The starting design is an 80-residue helical minibinder that rests three helices against a DUF2147 domain-containing protein from Betaproteobacteria.

Target: MKHAWKTAGAAVILGLMSQIALADSAAGVWKNIDDETHQAKALIQISEAGGGELSGKIIKLLHKPDAVCDKCEGDLKDKPVNGMTILWGLKKDGESAWSGGKILDPKSGKVYSAKMKLIDGGKKLEVRGFLGVSLLGRSQVWERQ

Starting binder: MNKGDDIFDHVVKEFSKKSNDEKYQRLLAVRKEVREAKKKGKLDGDADDVVDVLRRFSEVTDDPEVKELIKEIIDIVLSQ

Backbone model:
């Protein structure tokens, strides 16, 4: 009786806590969706980068696995897009929002200011890239995997 | 997606589609956000980006009142 209750209770509690933690965090694997074609383009892993910051790395390109960043500057020029850190410096700014970050567009090699927020109960992530002020920007919605 | 559909080109294209009244209203909102950002010291590293967008906005605008408001916002961005 003692052993059965401890084992059963612990397993159920841990399972529920894991689901709640995922709903409150942007960490995880996300599928970015082209906002014009509605086709998935890449899988991005968002993870903790220290100092309370989140970063995001392309872990899989869905259509062009051998693409390189031919328009990137400096050390990133002609580097593979697969494996590239494209999102960084995002700090918590509210319960389900992060701001103060940067996002790299590997097609243009350009870096923009970035903020993001969880929507749809944590199933989706709105990622906004912008030029100086948020009104001068563009948003995409990524889907949790 | 067309070549040059990065965030800069997207922002300029969406602005260029607006009527002169809509352009003016959008710029009033941008002016407000710029003023708030300047007060908080948050614009320093991004000032060039805002000026570059605003200069392109002026290039795609023929209304003198819209152009004048663009110049005012640029002056705010570049002021101390």
């Amino acid at each position: 009786m003692k052993h059965a209750w401890k084992t059963a209770g612990a397993a159920v509690i841990l399972g529920l806590m894991s689901q709640i933690a995922l709903a409150d965090s942007a960490a995880g694997v996300w599928k970015n969706i082209d906002d014009e074609t509605h086709q998935a383009k890449a899988l991005i892993q968002i993870s903790e980068a220290g100092g309370g910051e989140l970063s995001g790395k392309i872990i899989k390109l869905l259509h062009k696995p051998d693409a390189v960043c031919d328009k990137c500057e400096g050390d990133l020029k002609d580097k593979p897009v697969n494996g590239m850190t494209i999102l960084w410096g995002l700090k918590k700014d509210g319960e389900s929002a992060w701001s103060g970050g940067k996002i790299l567009d590997p097609k243009s090699g350009k870096v923009y200011s970035a903020k993001m927020k969880l929507i749809d109960g944590g199933k989706k992530l709105e990622v906004r890239g912008f030029l100086g002020v948020s009104l001068l920007g563009r948003s995409q919605v990524w889907e949790r995997q | 997606m067309n070549k040059g559909d990065d965030i800069f080109d997207h922002v300029v294209k969406e602005f260029s589609k607006k009527s002169n009244d809509e352009k003016y209203q959008r710029l009033l909102a941008v002016r407000k956000e710029v003023r708030e950002a300047k007060k908080k010291g948050k614009l320093d590293g991004d000032a060039d980006d805002v000026v570059d967008v605003l200069r392109r906005f002026s290039e795609v605008t023929d209304d003198p009142e819209v152009k004048e408001l663009i110049k005012e916002i640029i002056d705010i961005v570049l002021s101390q």

All structures and binding outcomes here are computational estimates, and none has been measured.

The binder surrounds a largely nonpolar stretch of the target running from G129 to R138. On the first helix, I7 lies against target Y112, G129, L131, G137 and R138, with F8 on L131, H10 on R138 and V11 on L136 and G137. Binder D6 forms a salt bridge with K110 and a hydrogen bond with Y112. On the second helix, V30 meets L135, V34 meets V133, and E33 hydrogen-bonds to the backbone of S134 and L135. The third helix sets L43, D46, D49, V50, V53 and F57 along target L131, G132 and L136.

The first variant, K3→N/I7→L/V11→L, is predicted to be tolerated, with no net gain. Binder L7 adds a contact with target F130 and a backbone hydrogen bond to Y112, while L11 keeps the partners valine had and N3 only grazes the target. Binder D5 loses a backbone hydrogen bond to R138, and V53 leaves L136. Gains and losses may cancel, and the starting design stays in place.

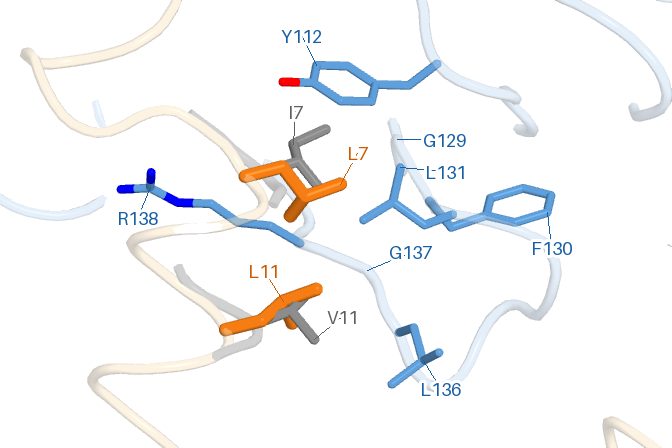
I7→L and V11→L near target Y112, F130, L131 and L136, with old side chains in gray, new ones in orange and target residues in blue. Each close-up shows one of several predicted models, with close polar atoms joined by dashes; only those that persist from model to model count as bonds in the text.

V11→A/L43→N/F57→L is predicted to be severely damaging, and no reliable bound arrangement emerges. Binder V11 and F57 both covered target L136, and L43 lay against G132. Shrinking the first two and making the third polar plausibly removes too much nonpolar surface, though the swaps cannot be judged separately.

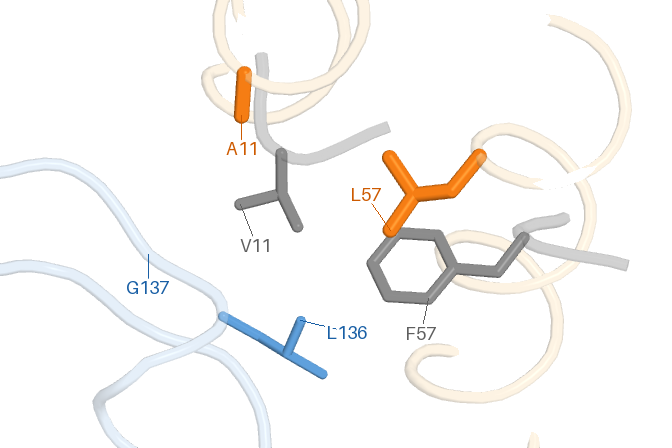
V11→A and F57→L beside target L136 and G137.

For F8→M/D46→N/F57→K, the predicted effect is damaging. Binder M8 still meets target L131 and N46 still meets G132, but K57 hardly reaches L136. A charged lysine is a poor substitute for an aromatic ring beside a leucine, which may explain the decline. Binder E14 also comes near the like-charged target E36.

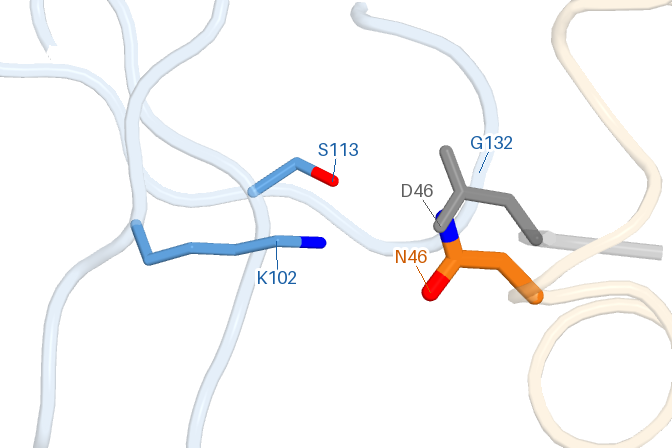
D46→N with target K102, S113 and G132.

The variant F8→L/A29→Y/D46→M is predicted to be strongly damaging. Binder L8 stays on target L131, Y29 skims L135 as alanine did, and M46 touches L131 as well as G132. Binder I7 loses its contact with L131, but these modest changes do not account for so large a drop.

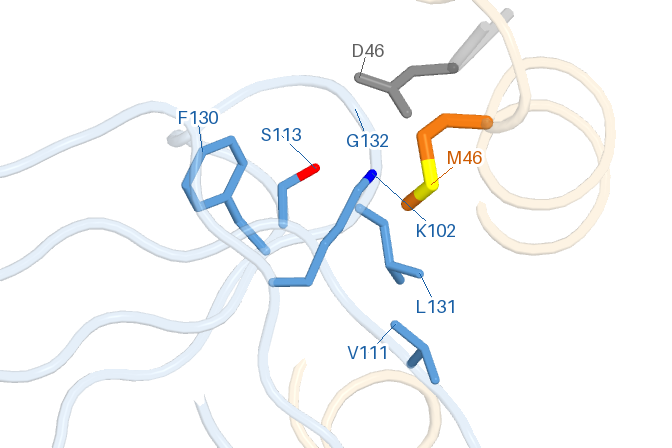
D46→M among target K102, S113, L131 and G132.

D6→S/K18→M/D46→Y is predicted to be tolerated, leaving the design about level. Binder S6 gives up the links to target K110 and Y112 and hydrogen-bonds to D105, while binder D49 and D5 take over those two partners. The long Y46 reaches Y112 and hydrogen-bonds to K102 and the S113 backbone; M18 stays clear of the interface. This polar edge seems able to trade one set of bonds for another.

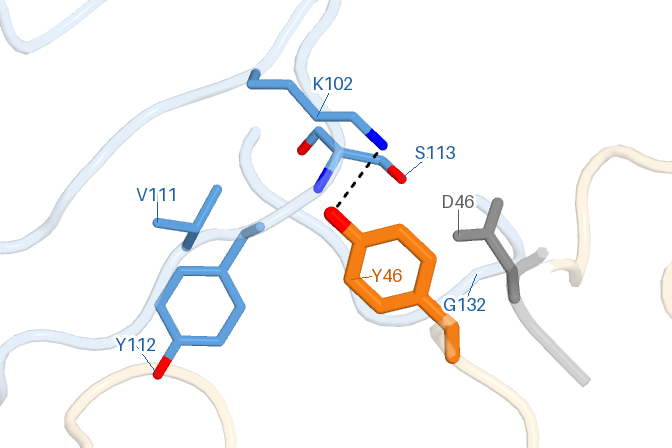
D46→Y with target K102, Y112, S113 and G132.

With E33→R/A37→K/L43→I, the prediction is severely damaging, and the binder finds no dependable placement. Binder E33 had bonded to the target backbone at S134 and L135, A37 had brushed V133, and L43 had met G132. Arginine cannot accept hydrogen bonds as a carboxylate does, and a lysine may crowd the loop, but neither cause is isolated.

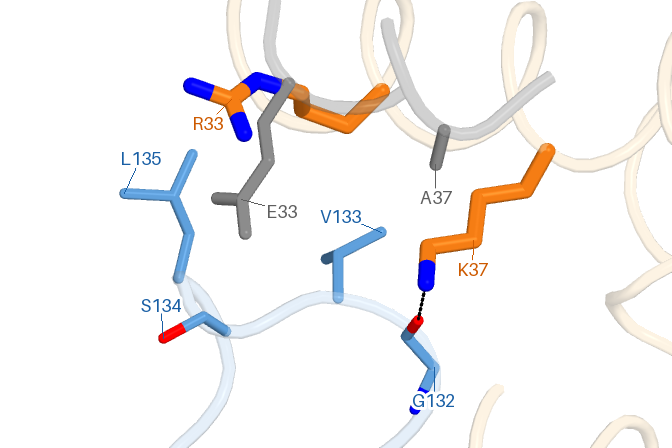
E33→R and A37→K beside the target loop from G132 to L135.

On its own, I7→L is predicted to be advantageous. Leucine keeps all five of isoleucine's target partners and adds F130, along with a backbone hydrogen bond to Y112. The two side chains are the same size, but leucine branches farther from the backbone, which probably suits the surface over target G129 and G137. Binder D5 also leaves the like-charged E36, although its bond to R138 and the contact of binder L43 with G132 are lost. This becomes the best design so far, and L7 is carried forward.

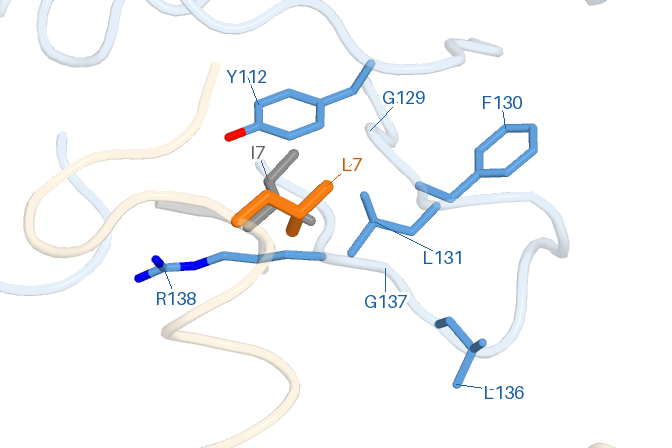
I7→L against target Y112, G129, F130, L131, G137 and R138.

The charge reversal E14→K is predicted to be tolerated, with no real change. Neither side chain holds a steady contact with the target. A salt bridge appears between binder D46 and target K102 without improving the outcome, and the swap is not kept.

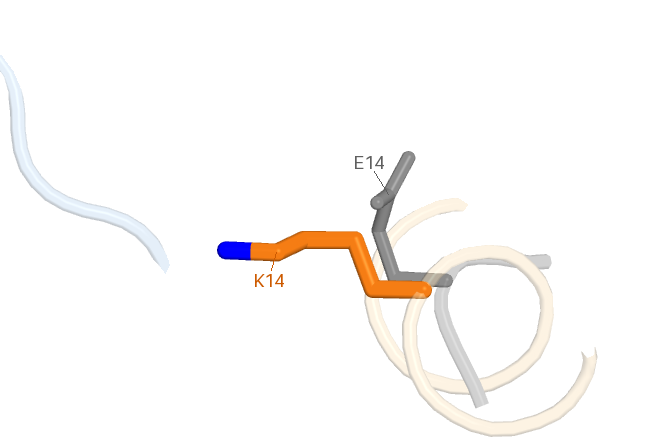
E14→K, with no target residue close enough to be drawn.

K3→D is likewise predicted to be neutral. This position in the binder's opening loop has no lasting contact before or after, which is probably why its charge matters little.

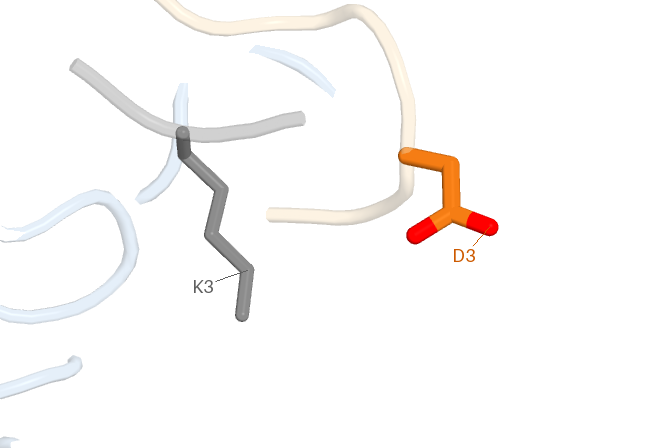
K3→D with the old binder laid onto the new pose and no target residue near enough to show.

The single swap E33→K is predicted to be damaging. Binder K33 still lies against target V133 and L135, but both hydrogen bonds to the loop backbone disappear, as does the bond from binder L7 to Y112. Glutamate can accept hydrogen bonds from backbone NH groups and lysine cannot, so this loop appears to want an acceptor.

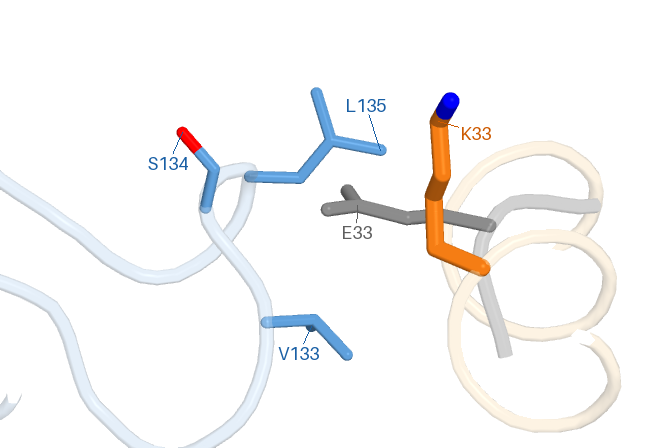
E33→K beside target V133, S134 and L135.

Combining F8→L/V11→A/E33→K is predicted to be strongly damaging. Binder K33 retains only target V133, and A11 keeps G137 but no longer reaches L136. The binder shifts, with L8 spreading onto Y112 and G137 while L7 loses F130, L131 and its hydrogen bond. The drop exceeds that of E33→K alone, suggesting a further cost from the smaller side chains on the first helix.

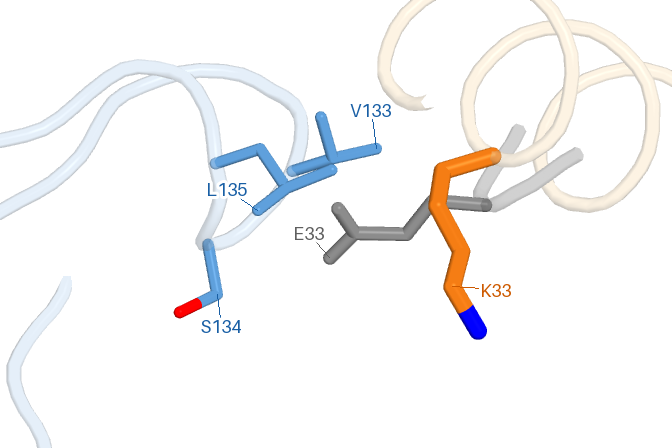
E33→K in the triple variant, with target V133, S134 and L135.

M1→K/K3→D/E33→K also comes out as damaging in the prediction. Binder K1 only brushes target D105, D3 makes no steady contact, and K33 again lacks the backbone bonds. The result resembles E33→K alone, so the terminal swaps seem to offer little compensation.

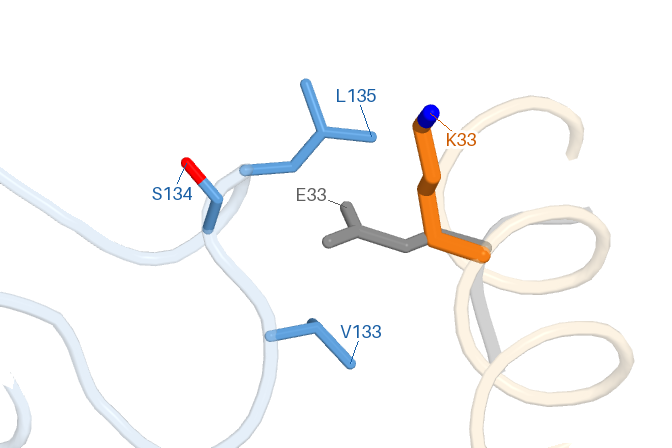
E33→K in the variant with terminal swaps, next to target V133, S134 and L135.

V30→A is predicted to be strongly damaging. Alanine still touches target L135, but the binder shifts: D6 loses its salt bridge to K110, and L7 loses G129 and its bond to Y112. New contacts, including binder F57 on L135, do not make up for this. The two methyl groups of valine probably help set the binder's position against the loop, so their removal is felt across the interface.

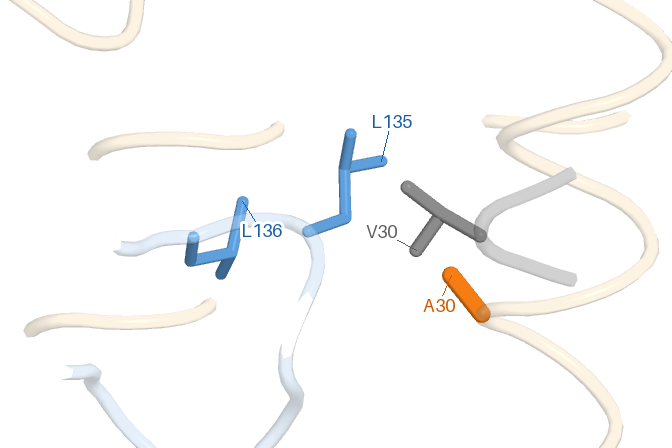
V30→A beside target L135 and L136.

The prediction for N2→L/L7→F/E33→D is strongly damaging too. Binder F7 lacks leucine's contacts with target F130 and L131 and its bond to Y112. D33 keeps the negative charge but makes neither backbone bond, presumably because it is one carbon shorter. L2 scarcely meets the target, the binder moves, and its V11 comes away from L136. Both a bulky ring and a short acid may contribute.

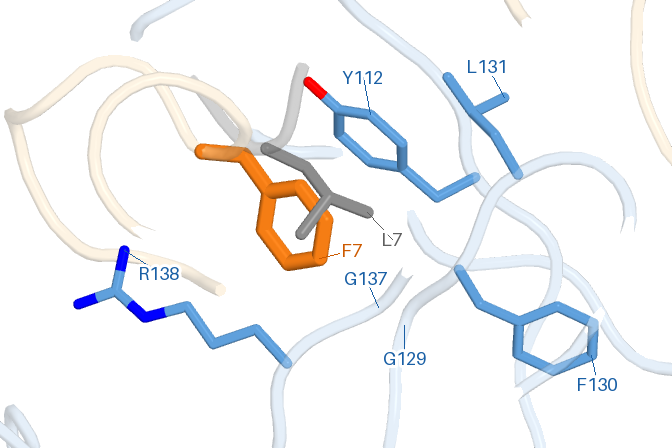
L7→F among target Y112, G129, F130, L131, G137 and R138.

L7→V/V11→G/E33→M is predicted to be severely damaging, leaving no trustworthy model of the complex. The first two swaps cut back the binder side chains that covered target Y112, L131, L136 and G137, and glycine may also loosen the helix. Methionine removes the carboxylate that held the S134 and L135 backbone. Any of these losses could matter.

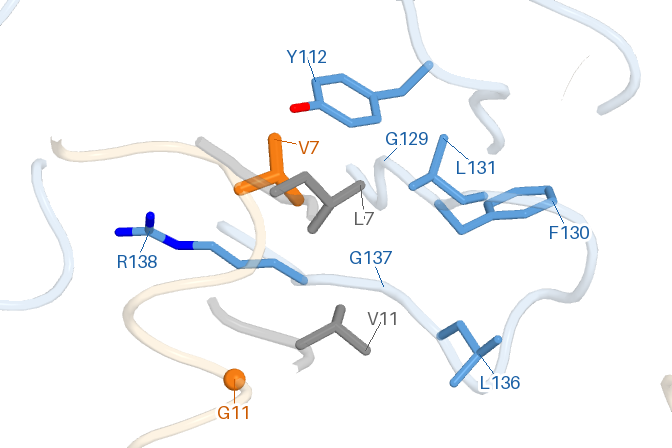
L7→V and V11→G with target Y112, L131, L136, G137 and R138.

The variant M1→S/N2→H/H10→Y is predicted to be advantageous. Binder S1 gains a backbone hydrogen bond to target K110, where methionine had no steady contact, and H2 remains free. Y10 lies on R138 as histidine did, perhaps giving the arginine a broader ring to rest against. The binder resettles so that D5 lies against K110 and Y112 and hydrogen-bonds to the latter, while D6 loses its K110 salt bridge and L7 its bond to Y112. No single swap can take the credit, and all three are carried into the new best design so far.

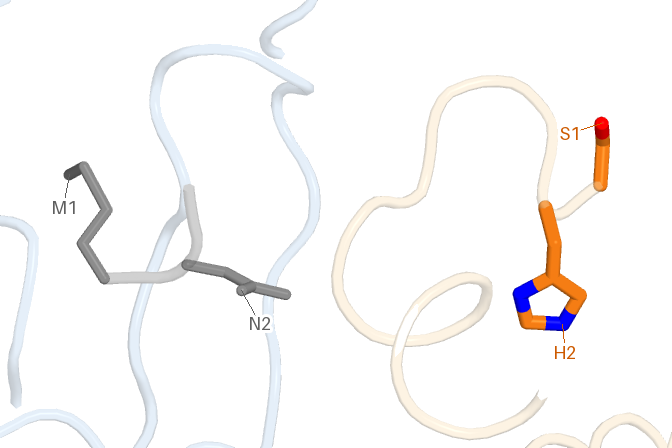
M1→S and N2→H with the old binder laid onto the new pose and no target residue close enough to be drawn.

Made alone on this design, V11→L is predicted to be damaging. Leucine meets the same target residues, L136 and G137, but binder S1 and D5 lose their hold on K110, and V50 moves from G132 to L136. The extra bulk may nudge the helices out of position. A similar cost could have masked the benefit of I7→L in the first variant.

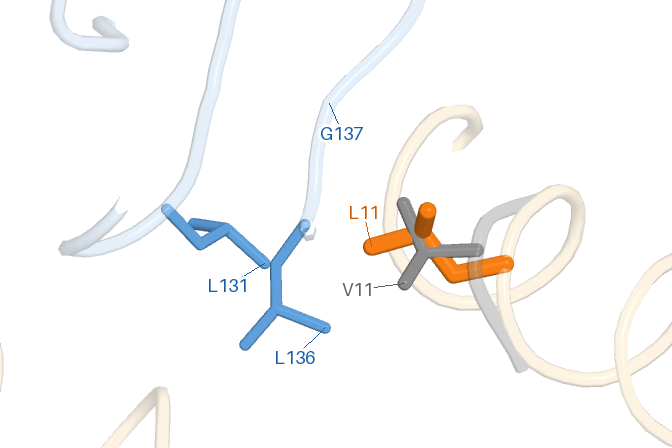
V11→L beside target L131, L136 and G137.

V11→L/K32→E/D46→F is predicted to be damaging as well. Binder F46 adds contacts with target Y112 and L131 but gives up aspartate's hydrogen bond to S113, and position 32 stays out of the interface. S1 and D5 again part from K110, as with V11→L alone, and the added aromatic surface does not rescue the design.

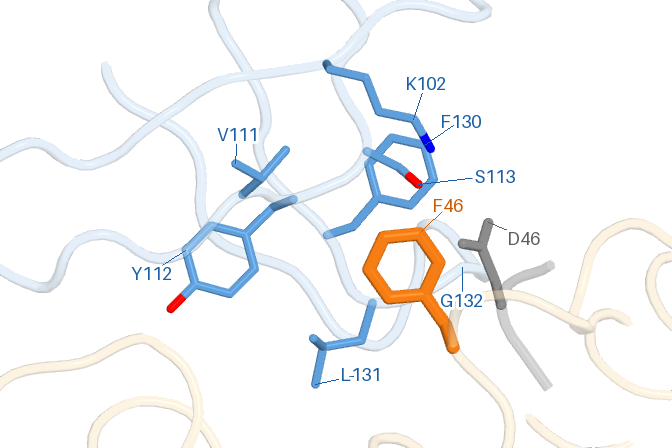
D46→F among target Y112, S113, L131 and G132.

The best design overall carries M1→S/N2→H/I7→L/H10→Y. It is predicted to bind far better than the start, with a confidently modelled interface.

Final binder: SHKGDDLFDYVVKEFSKKSNDEKYQRLLAVRKEVREAKKKGKLDGDADDVVDVLRRFSEVTDDPEVKELIKEIIDIVLSQ

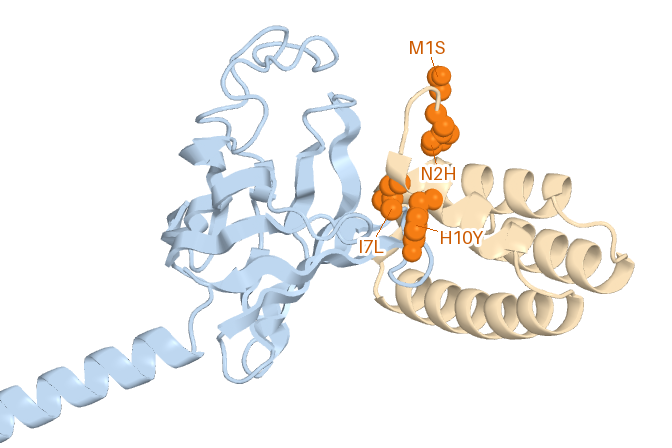
The whole final complex, with the target in pale blue, the binder in pale orange and side chains that differ from the start as orange spheres.

For this target, the predictions favor closely fitted nonpolar side chains around the stretch from G129 to R138. Binder position 7 does best with leucine, spanning target Y112, F130, L131 and G137. Valine is favored over leucine at position 11, against L136 and G137, and over alanine at position 30, against L135. Position 33 favors glutamate, an acceptor long enough to reach the backbone of S134 and L135. F8 on target L131 and F57 on L136 are worth keeping, although they were only replaced alongside other swaps.

At the polar edge, the predictions favor binder S1, H2 and Y10 as a set, with S1 and D5 at target K110 and Y10 on R138. Position 46 fares best in designs where aspartate or tyrosine can hydrogen-bond to S113, though it was never tested alone, and charge reversals at positions 3 and 14 make little difference. The changes to avoid are a positive charge at 33, a smaller side chain at 30, extra bulk at 11, and combinations that strip nonpolar cover from target L131 and L136.